Two helices against Anaphase-promoting complex subunit 10: a minibinder, one mutant at a time

The target is Anaphase-promoting complex subunit 10, from a demosponge (the sequence may be a single domain of it).

Target sequence: MQQAEDSGAAPPLEIGSQAVWSLSSSKPGFGIAQLRDDSINTYWQSDGLQPHYVNIQFLMKTETISLYLDYKQDESYTPSKVAVRAGSTFNDLTQIAVVEFTEPEGWIDINVLDKHERPVKAFHFQVVILTNHQNGRDAHIRQVKVFEPKSPDKHEHPATLLPFTSTDYAQILR
Starting binder, 66 residues: SDEELLDELFDYMESLMRILQLLEEMAKAGEDPEEVEKQRQAALRNMQQAYDEAMRVFERIKAAAQ

Predicted structure:
């Protein structure tokens, strides 16, 4: 596949700036700032024990987590299989998706919806690198983005679509 | 239900406290201090927002019990 996709619809809003980000480990100079700087020429590099993971915590409902991977540049640092876990605490995370990649080059979208196509009830998402290409020990991810739900009624975004809170205001997290 | 939401908000705040502890350890290990501080401030903002929402939910539960 895949043709780059767009038919004139407004792109979904990237909401990762509202989140708290943390990593299992990182080489100095190759951490959260690189993972989130809107550059595919920088990357996070792990430097600790496996498994390697990215934590994303906020109150917002989420539909998609997107990763930028580049096997041609990253070779054995390129993840070949990742899981997404979700929950309320570090100890209650459950696996909600598993995705495998063969020599990826570009953006990969992972849907984080429940079996009824609704946002998973979670304030904590974790992207876990299960394996790397060529049995590599440390990992690169060049960007991670997090996108809001497209909503069933995309013509009118109800102001009440805030994640799992009773507030109707988008100023949470600002 | 409001009780269920309140429980989830407390779980979230507990998870944020663990993140603040992790950030403290990263700072002691000499990780990038600007990055650590940015994430610490985000965690504190998220904690305040979660607390404010939890208090609103609690007041609704209390009012409904009258």
């Amino acid at each position: 596949m895949q043709q780059a996709e767009d038919s004139g619809a407004a792109p979904p809003l990237e909401i990762g700036s509202q989140a708290v980000w943390s990593l299992s480990s990182s080489k100095p100079g190759f951490g959260i700032a690189q993972l989130r700087d809107d550059s595919i020429n920088t990357y996070w590099q792990s430097d600790g024990l496996q498994p390697h993971y990215v934590n994303i915590q906020f109150l917002m409902k989420t539909e998609t987590i997107s990763l930028y991977l580049d096997y041609k540049q990253d070779e054995s640092y390129t993840p070949s299989k990742v899981a997404v876990r979700a929950g309320s605490t570090f100890n209650d995370l459950t696996q909600i998706a598993v995705v495998e990649f063969t020599e990826p080059e570009g953006w990969i979208d992972i849907n984080v919806l429940d079996k009824h196509e609704r946002p998973v009830k979670a304030f904590h998402f974790q992207v876990v690198i299960l394996t790397n290409h060529q049995n590599g020990r440390d990992a690169h991810i060049r960007q991670v983005k997090v996108f809001e739900p497209k909503s069933p009624d995309k013509h009118e975004h109800p102001a009440t679509l805030l994640p799992f809170t009773s507030t109707d205001y988008a100023q949470i997290l600002r | 239900s409001d009780e269920e939401l309140l429980d989830e908000l407390f779980d979230y705040m507990e998870s944020l406290m663990r993140i603040l502890q992790l950030l403290e350890e990263m700072a002691k290990a000499g990780e990038d201090p600007e990055e650590v501080e940015k994430q610490r401030q985000a965690a504190l903002r998220n904690m305040q927002q979660a607390y404010d929402e939890a208090m609103r939910v609690f007041e609704r539960i209390k009012a409904a019990a009258q």

Nobody has measured binding here; every structure and every effect described below is the output of a structure prediction model.

The first mutant carries three replacements in the starting design, which serves as the first baseline: E31->Q, E35->A and Q39->A. E31 sits in the binder's loop and has no steady contact with the target. E35 and Q39 are on the second helix. E35 rests against the target's I32, while Q39 hydrogen-bonds to the backbone of the target's W21 and also touches W21 and I32. With E31->Q, E35->A and Q39->A in place, predicted binding falls sharply. The model no longer settles on a reliable placement, so no new contacts can be read. Alanine cannot make glutamine's side-chain hydrogen bond, which may be part of the loss, but the three replacements are not separated. The baseline stays as it was.

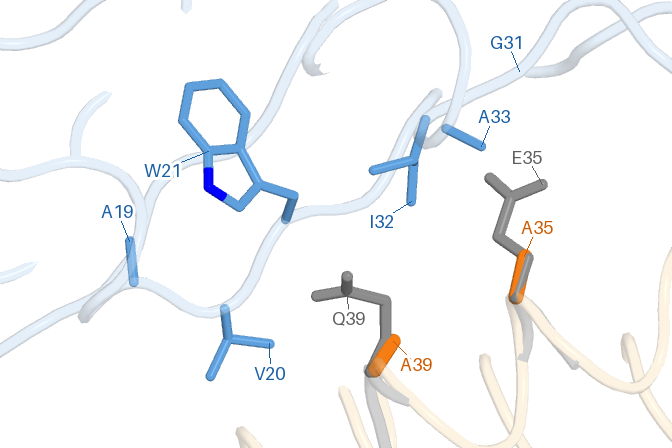
Q39->A and E35->A near target residues W21 and I32, with the old side chains in gray, the new ones in orange and the target's residues in blue. Throughout, dashed lines are the polar contacts of just the one model drawn; only those that persist from model to model count as bonds in the text.

The next mutant changes one residue on the second helix, Q49->Y. In the baseline, Q49 only grazes the target's L59. This is probably a much worse binder, according to the prediction. Again the model offers no dependable pose. Tyrosine is larger than glutamine and aromatic, so crowding is a plausible reason, though the slight original contact does not explain so large a drop. The baseline is unchanged.

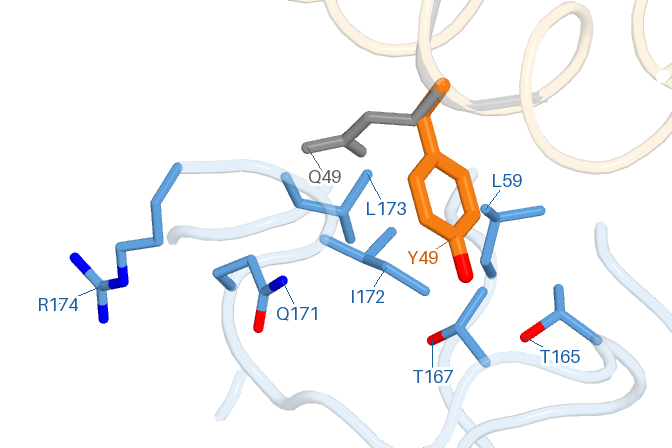
Q49->Y on the binder, with target residues including L59, I172 and L173.

Now the start of the first helix: L5->F. The leucine touches the target's T165. Compared with the baseline, the L5->F variant is judged better in predicted binding. F5 reaches F164, T165, S166 and Y169 on the target, and the whole pose shifts somewhat. A larger aromatic side chain offers more surface for contact, which probably helps. This mutant becomes the new baseline.

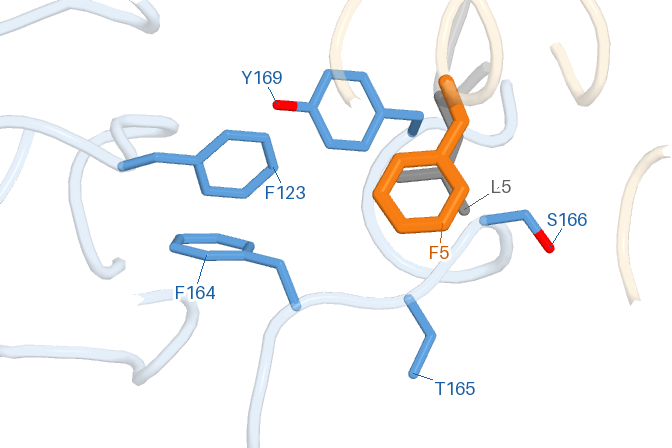
L5->F on the binder's first helix, with target residues F164, T165, S166 and Y169.

Three replacements on the first helix come together next: F5->M, E8->R and I19->V. In the baseline, F5 has the four contacts just described. E8 hydrogen-bonds to the target's S88 and touches Y169, but it also lies close to D92, another negative charge. I19 makes only slight contact with the target's V20, S22 and Q57. With all three in place, predicted binding rises.

The contacts are redistributed as the pose shifts. M5 keeps only a light touch on F123, R8 still hydrogen-bonds to S88, and V19 now sits against F90. Elsewhere, the binder's D2, E4 and D11 lose their contacts with S166, Y169 and T89. Removing a negative charge from near D92 may be what pays for these losses, but no single replacement can be given the credit. The triple mutant is carried forward as the baseline.

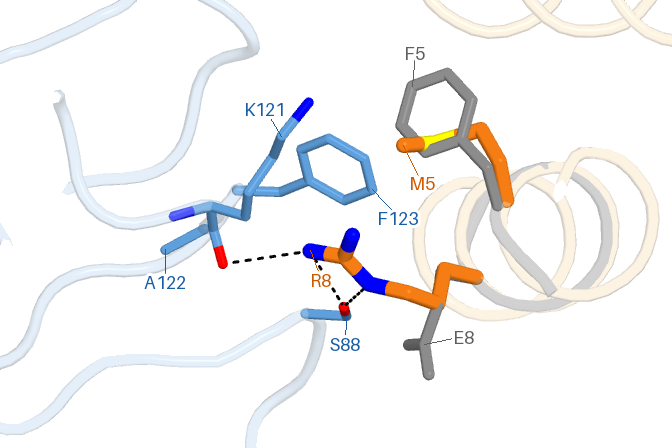
E8->R and F5->M on the binder, with target residues S88, K121, A122 and F123.

The following mutant combines L20->N on the first helix with R45->K and Q48->Y on the second. Of the three original residues, only R45 has a steady contact with the target, a hydrogen bond to the backbone of S17. The combination is probably a much worse binder, by the model's estimate. The binder adopts a different pose, and none of the three new residues holds the target steadily. K45 keeps the positive charge but not the hydrogen bond, so charge alone may not be enough there. The effects remain entangled, and the baseline stands.

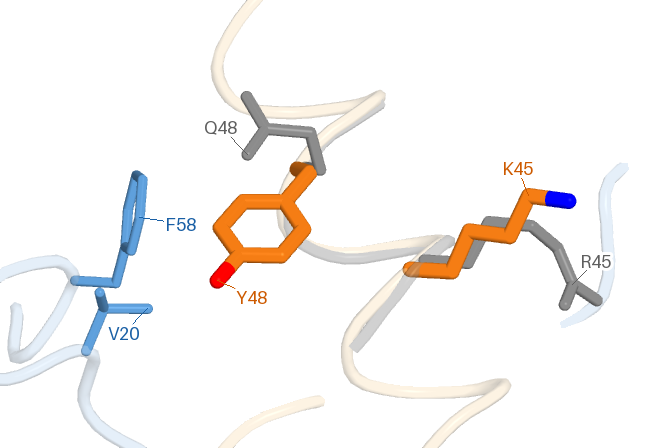
Q48->Y and R45->K on the binder's second helix, with target residues V20 and F58.

Attention returns to position 8 with R8->Y. The arginine hydrogen-bonds to the target's S88. Set against the baseline, the R8->Y variant is judged far worse in predicted binding. No trustworthy pose emerges, so the fate of that hydrogen bond is unknown. Tyrosine lacks arginine's positive charge, a likely part of the problem with the target's D92 in the neighborhood. R8 stays in the baseline.

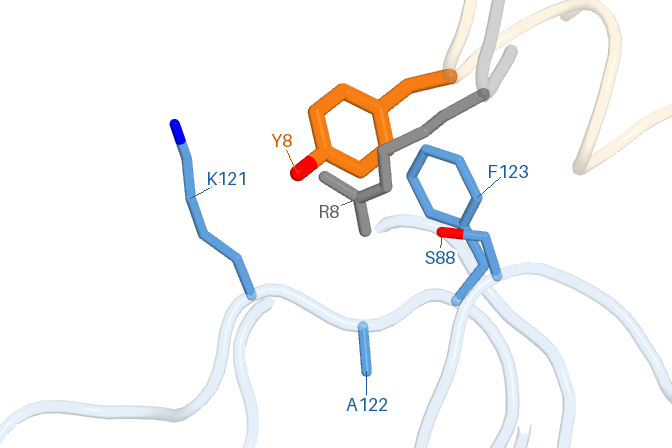
R8->Y on the binder, with target residues S88, K121, A122 and F123.

On the second helix, Q48->M swaps a polar side chain for a greasy one at a position with no steady contact with the target. With Q48->M in place, predicted binding stays about level. The pose shifts, yet M48 finds no steady contact either, which fits a position that matters little to the interface. The baseline is kept.

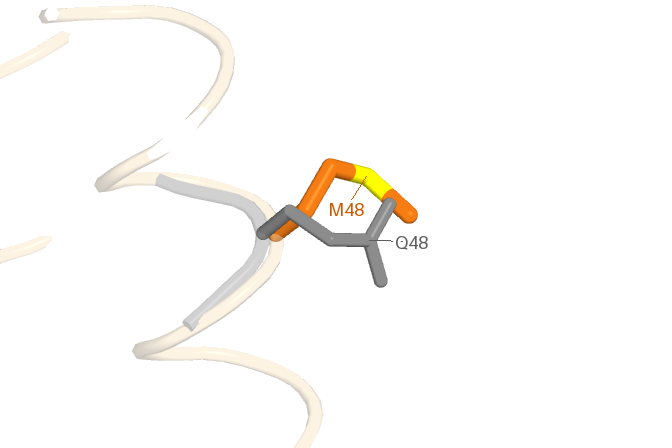
Q48->M on the binder, with no target residue close enough to be drawn.

Another triple mutant brings E14->V on the first helix together with M47->L and Y51->H on the second. None of the original residues has a steady contact with the target. This is probably a neutral change, as predicted. The new residues make no steady contacts either, so these side chains probably contribute little to binding directly. The baseline does not move.

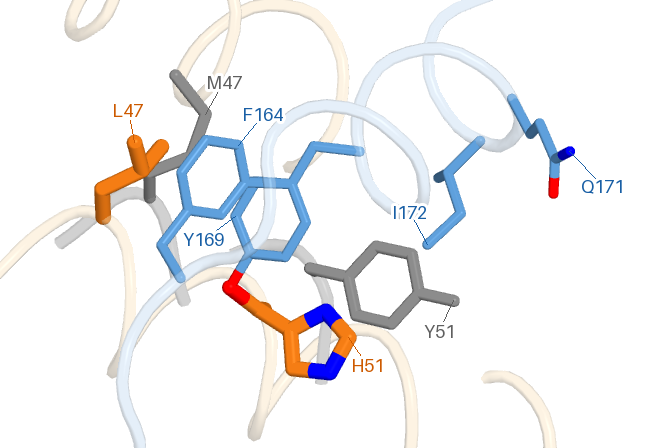
M47->L and Y51->H on the binder, with target residues F164, Y169, Q171 and I172.

Three second-helix replacements follow: N46->E, Q49->R and E53->A. N46 hydrogen-bonds to the backbone of the target's Q18 and rests against F58. Q49 lightly touches L59, and E53 has no steady contact. The triple variant, compared with the baseline, is judged far worse in predicted binding. The model cannot place it with confidence. Glutamate and arginine both bring charge to positions that were neutral, which may be costly, but the damage cannot be assigned to either one. The baseline remains.

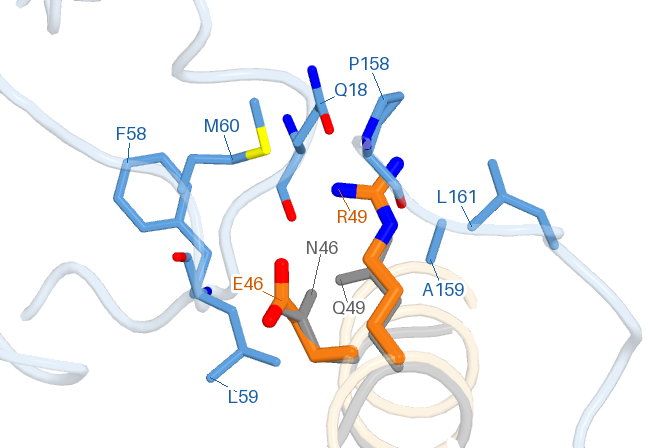
N46->E and Q49->R on the binder, with target residues including Q18, F58 and L59.

Position 46 changes again in a mutant that joins M13->T and V19->R on the first helix with N46->H on the second. M13 has no steady contact with the target, V19 sits against F90, and N46 has the Q18 and F58 contacts already described. With these three in place, predicted binding drops a long way. There is no reliable pose to inspect. Arginine puts a long, charged side chain where a small greasy one met an aromatic ring, a plausible source of trouble, though the other two replacements may share it. The baseline is retained.

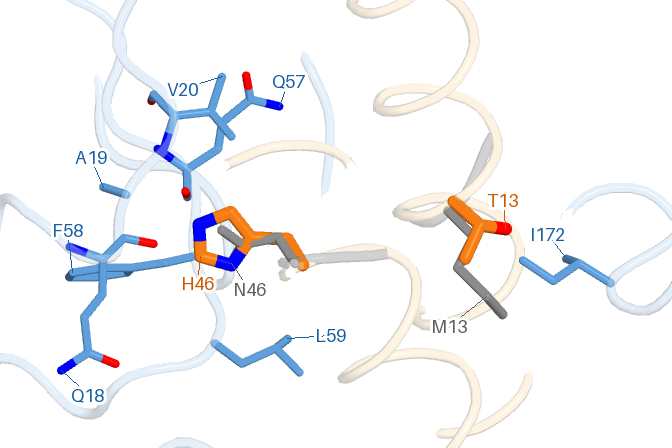
N46->H and M13->T on the binder, with target residues including Q18, V20 and F58.

Q49->P tests position 49 by itself once more. The glutamine's only contact with the target is its light one with L59. The prediction calls this probably a much worse binder. P49 still grazes L59, but the pose shifts and the binder's Y12 loses its hydrogen bond to the backbone of F58. Proline tends to disrupt a helix, so the harm probably comes through the binder's shape rather than through the contact at 49. The baseline holds.

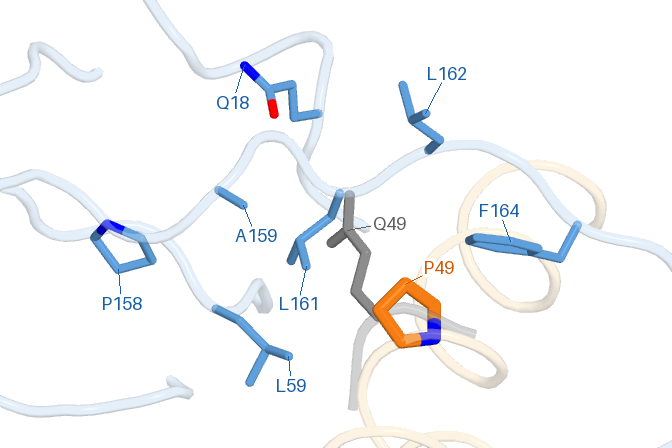
Q49->P on the binder, with target residues including Q18, L59 and F164.

L44->K, also on the second helix, replaces a greasy residue that has no steady contact with the target. Measured against the baseline, the L44->K variant is judged about equivalent in predicted binding. The pose shifts a little and K44 makes no steady contact. That a charged side chain is tolerated suggests the position is not buried against the target. The baseline is kept.

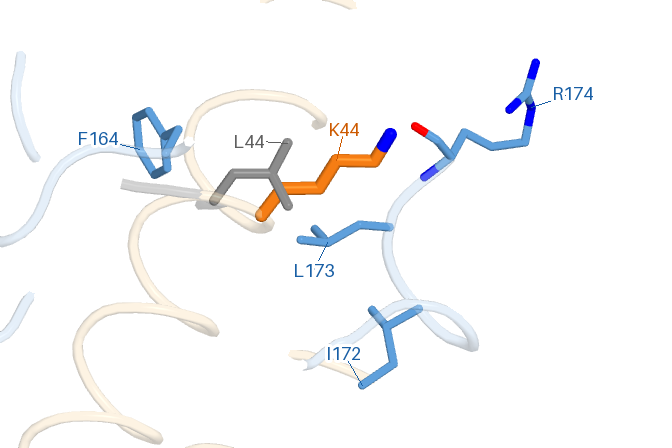
L44->K on the binder, with target residues F164, I172, L173 and R174.

On the first helix, L9->A trims a leucine that sits against the target's F123. With L9->A in place, predicted binding falls steeply. No confident placement remains. Alanine is much smaller and offers F123 far less greasy surface, which is the likeliest reason. L9 stays.

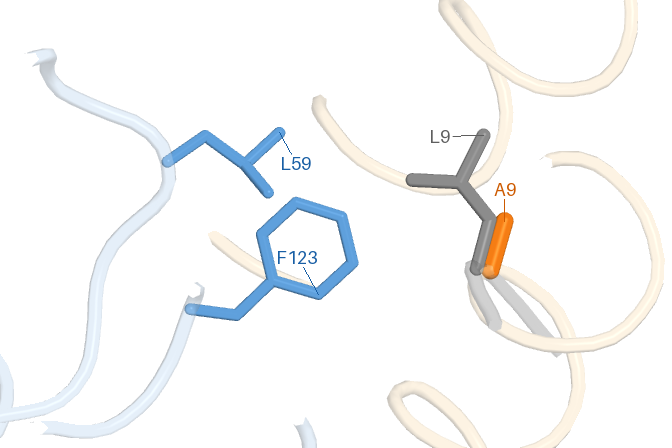
L9->A on the binder, with target residues L59 and F123.

V19->Y revisits the residue that meets the target's F90, this time alone. It is probably a much worse binder, on the model's reckoning. The pose is again too uncertain to read. Tyrosine is far bulkier than valine, so there may simply not be room for it. The baseline keeps V19.

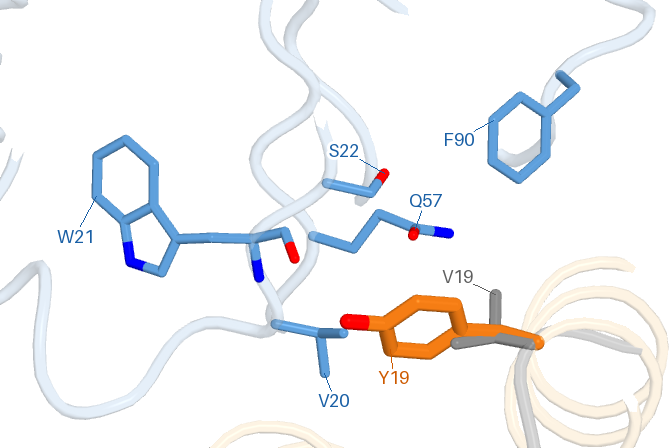
V19->Y on the binder, with target residues V20, W21, S22, Q57 and F90.

The next mutant shortens F10->A and L16->A on the first helix and adds D52->S on the second. F10 and D52 have no steady contact with the target; L16 lightly touches V20 and Q57. The triple variant is judged far worse than the baseline in predicted binding.

A16 retains only a slight touch on Q57. As the pose shifts, the binder's S15, R18 and M26 pick up contacts with H124, F90 and I32, while Y12 loses its hydrogen bond to the backbone of F58, and A42 and N46 lose V20 and F58. Cutting back two large greasy residues may weaken the packing between the binder's own helices, but the contacts cannot confirm this. The baseline stands.

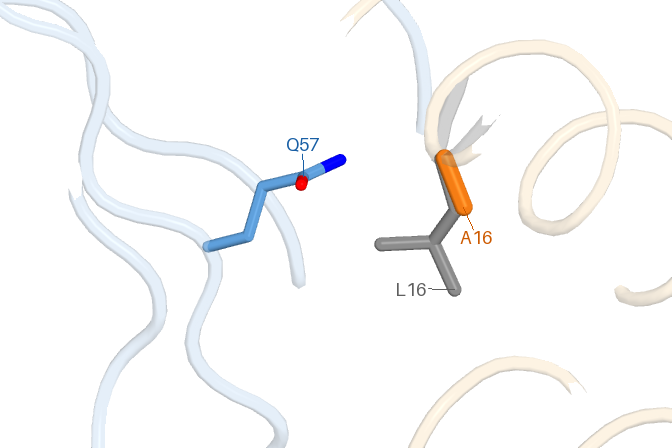
L16->A on the binder, with target residue Q57.

S15->Q and R18->Y on the first helix are now combined with Q49->Y on the second. S15 hydrogen-bonds to the target's Q57 and touches T89, R18 just brushes N91, and Q49 grazes L59. With the three together, predicted binding falls heavily. The model gives no pose worth interpreting. Q49->Y alone was already predicted to be very harmful in the starting design, so it could account for this result, leaving S15->Q and R18->Y undecided. The baseline is unchanged.

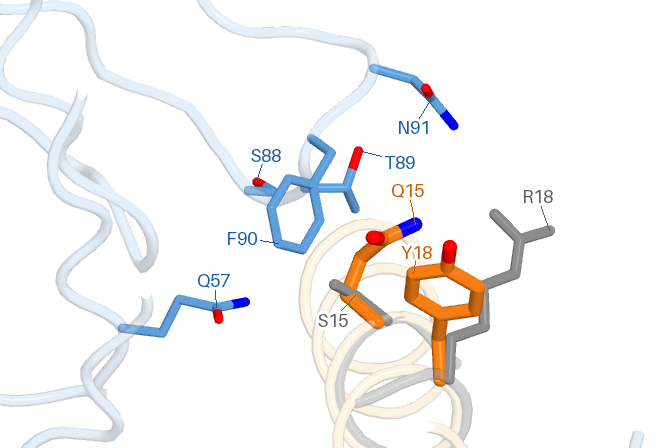
S15->Q and R18->Y on the binder, with target residues Q57, S88, T89, F90 and N91.

The last mutant is E35->P, on the second helix, where the glutamate rests against the target's I32. This is probably a much worse binder, the model suggests. Its pose cannot be trusted, so any contact from P35 is unknown. Proline's tendency to disrupt helices is the likely reason. E35 remains.

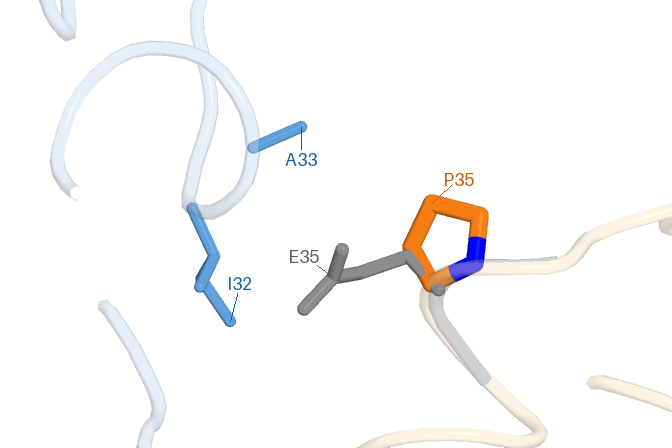
E35->P on the binder, with target residues I32 and A33.

The best design is therefore the mutant carrying F5->M, E8->R and I19->V. Relative to the starting binder, it differs by L5->M, E8->R and I19->V, and its predicted binding is far better. The model is confident in its interface.

Best design: SDEEMLDRLFDYMESLMRVLQLLEEMAKAGEDPEEVEKQRQAALRNMQQAYDEAMRVFERIKAAAQ

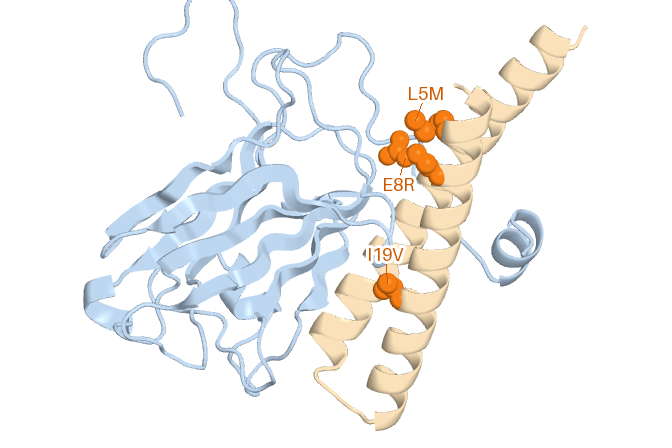
The whole complex, with the target in pale blue, the binder in pale orange and the side chains that differ from the start shown as orange spheres.

What does this target want from a binder? The predictions favor a first helix with a greasy residue at 9, large enough to cover the target's F123, and a compact greasy one at 19, beside F90. Tyrosine at 19 is predicted to do badly by itself, and arginine fails there in company. At position 8, a positive arginine beside S88 and near D92 looks better than tyrosine, and probably better than glutamate, though that swap came with two others. Position 5 is less settled: phenylalanine beats leucine alone, while methionine has been seen only within the successful trio.

On the second helix, the polar side chains of Q39, R45 and N46 hydrogen-bond to the backbone of the target's W21, S17 and Q18. Keeping them is the cautious choice, although each was changed only alongside other residues. Y12, which meets F58, L59 and F123, and S15, which meets Q57 and T89, also belong to the modelled interface; Y12 was never replaced, and S15 was not tested alone.

The predictions advise against proline at 35 or 49 and against tyrosine at 49, even though Q49 itself hardly meets the target. Freedom lies at positions without steady target contacts: methionine at 48 and lysine at 44 each look neutral, as does the combined change at 14, 47 and 51. Lack of contact is no guarantee, however, since the mutant that trimmed F10 and L16 along with D52 is predicted to lose heavily.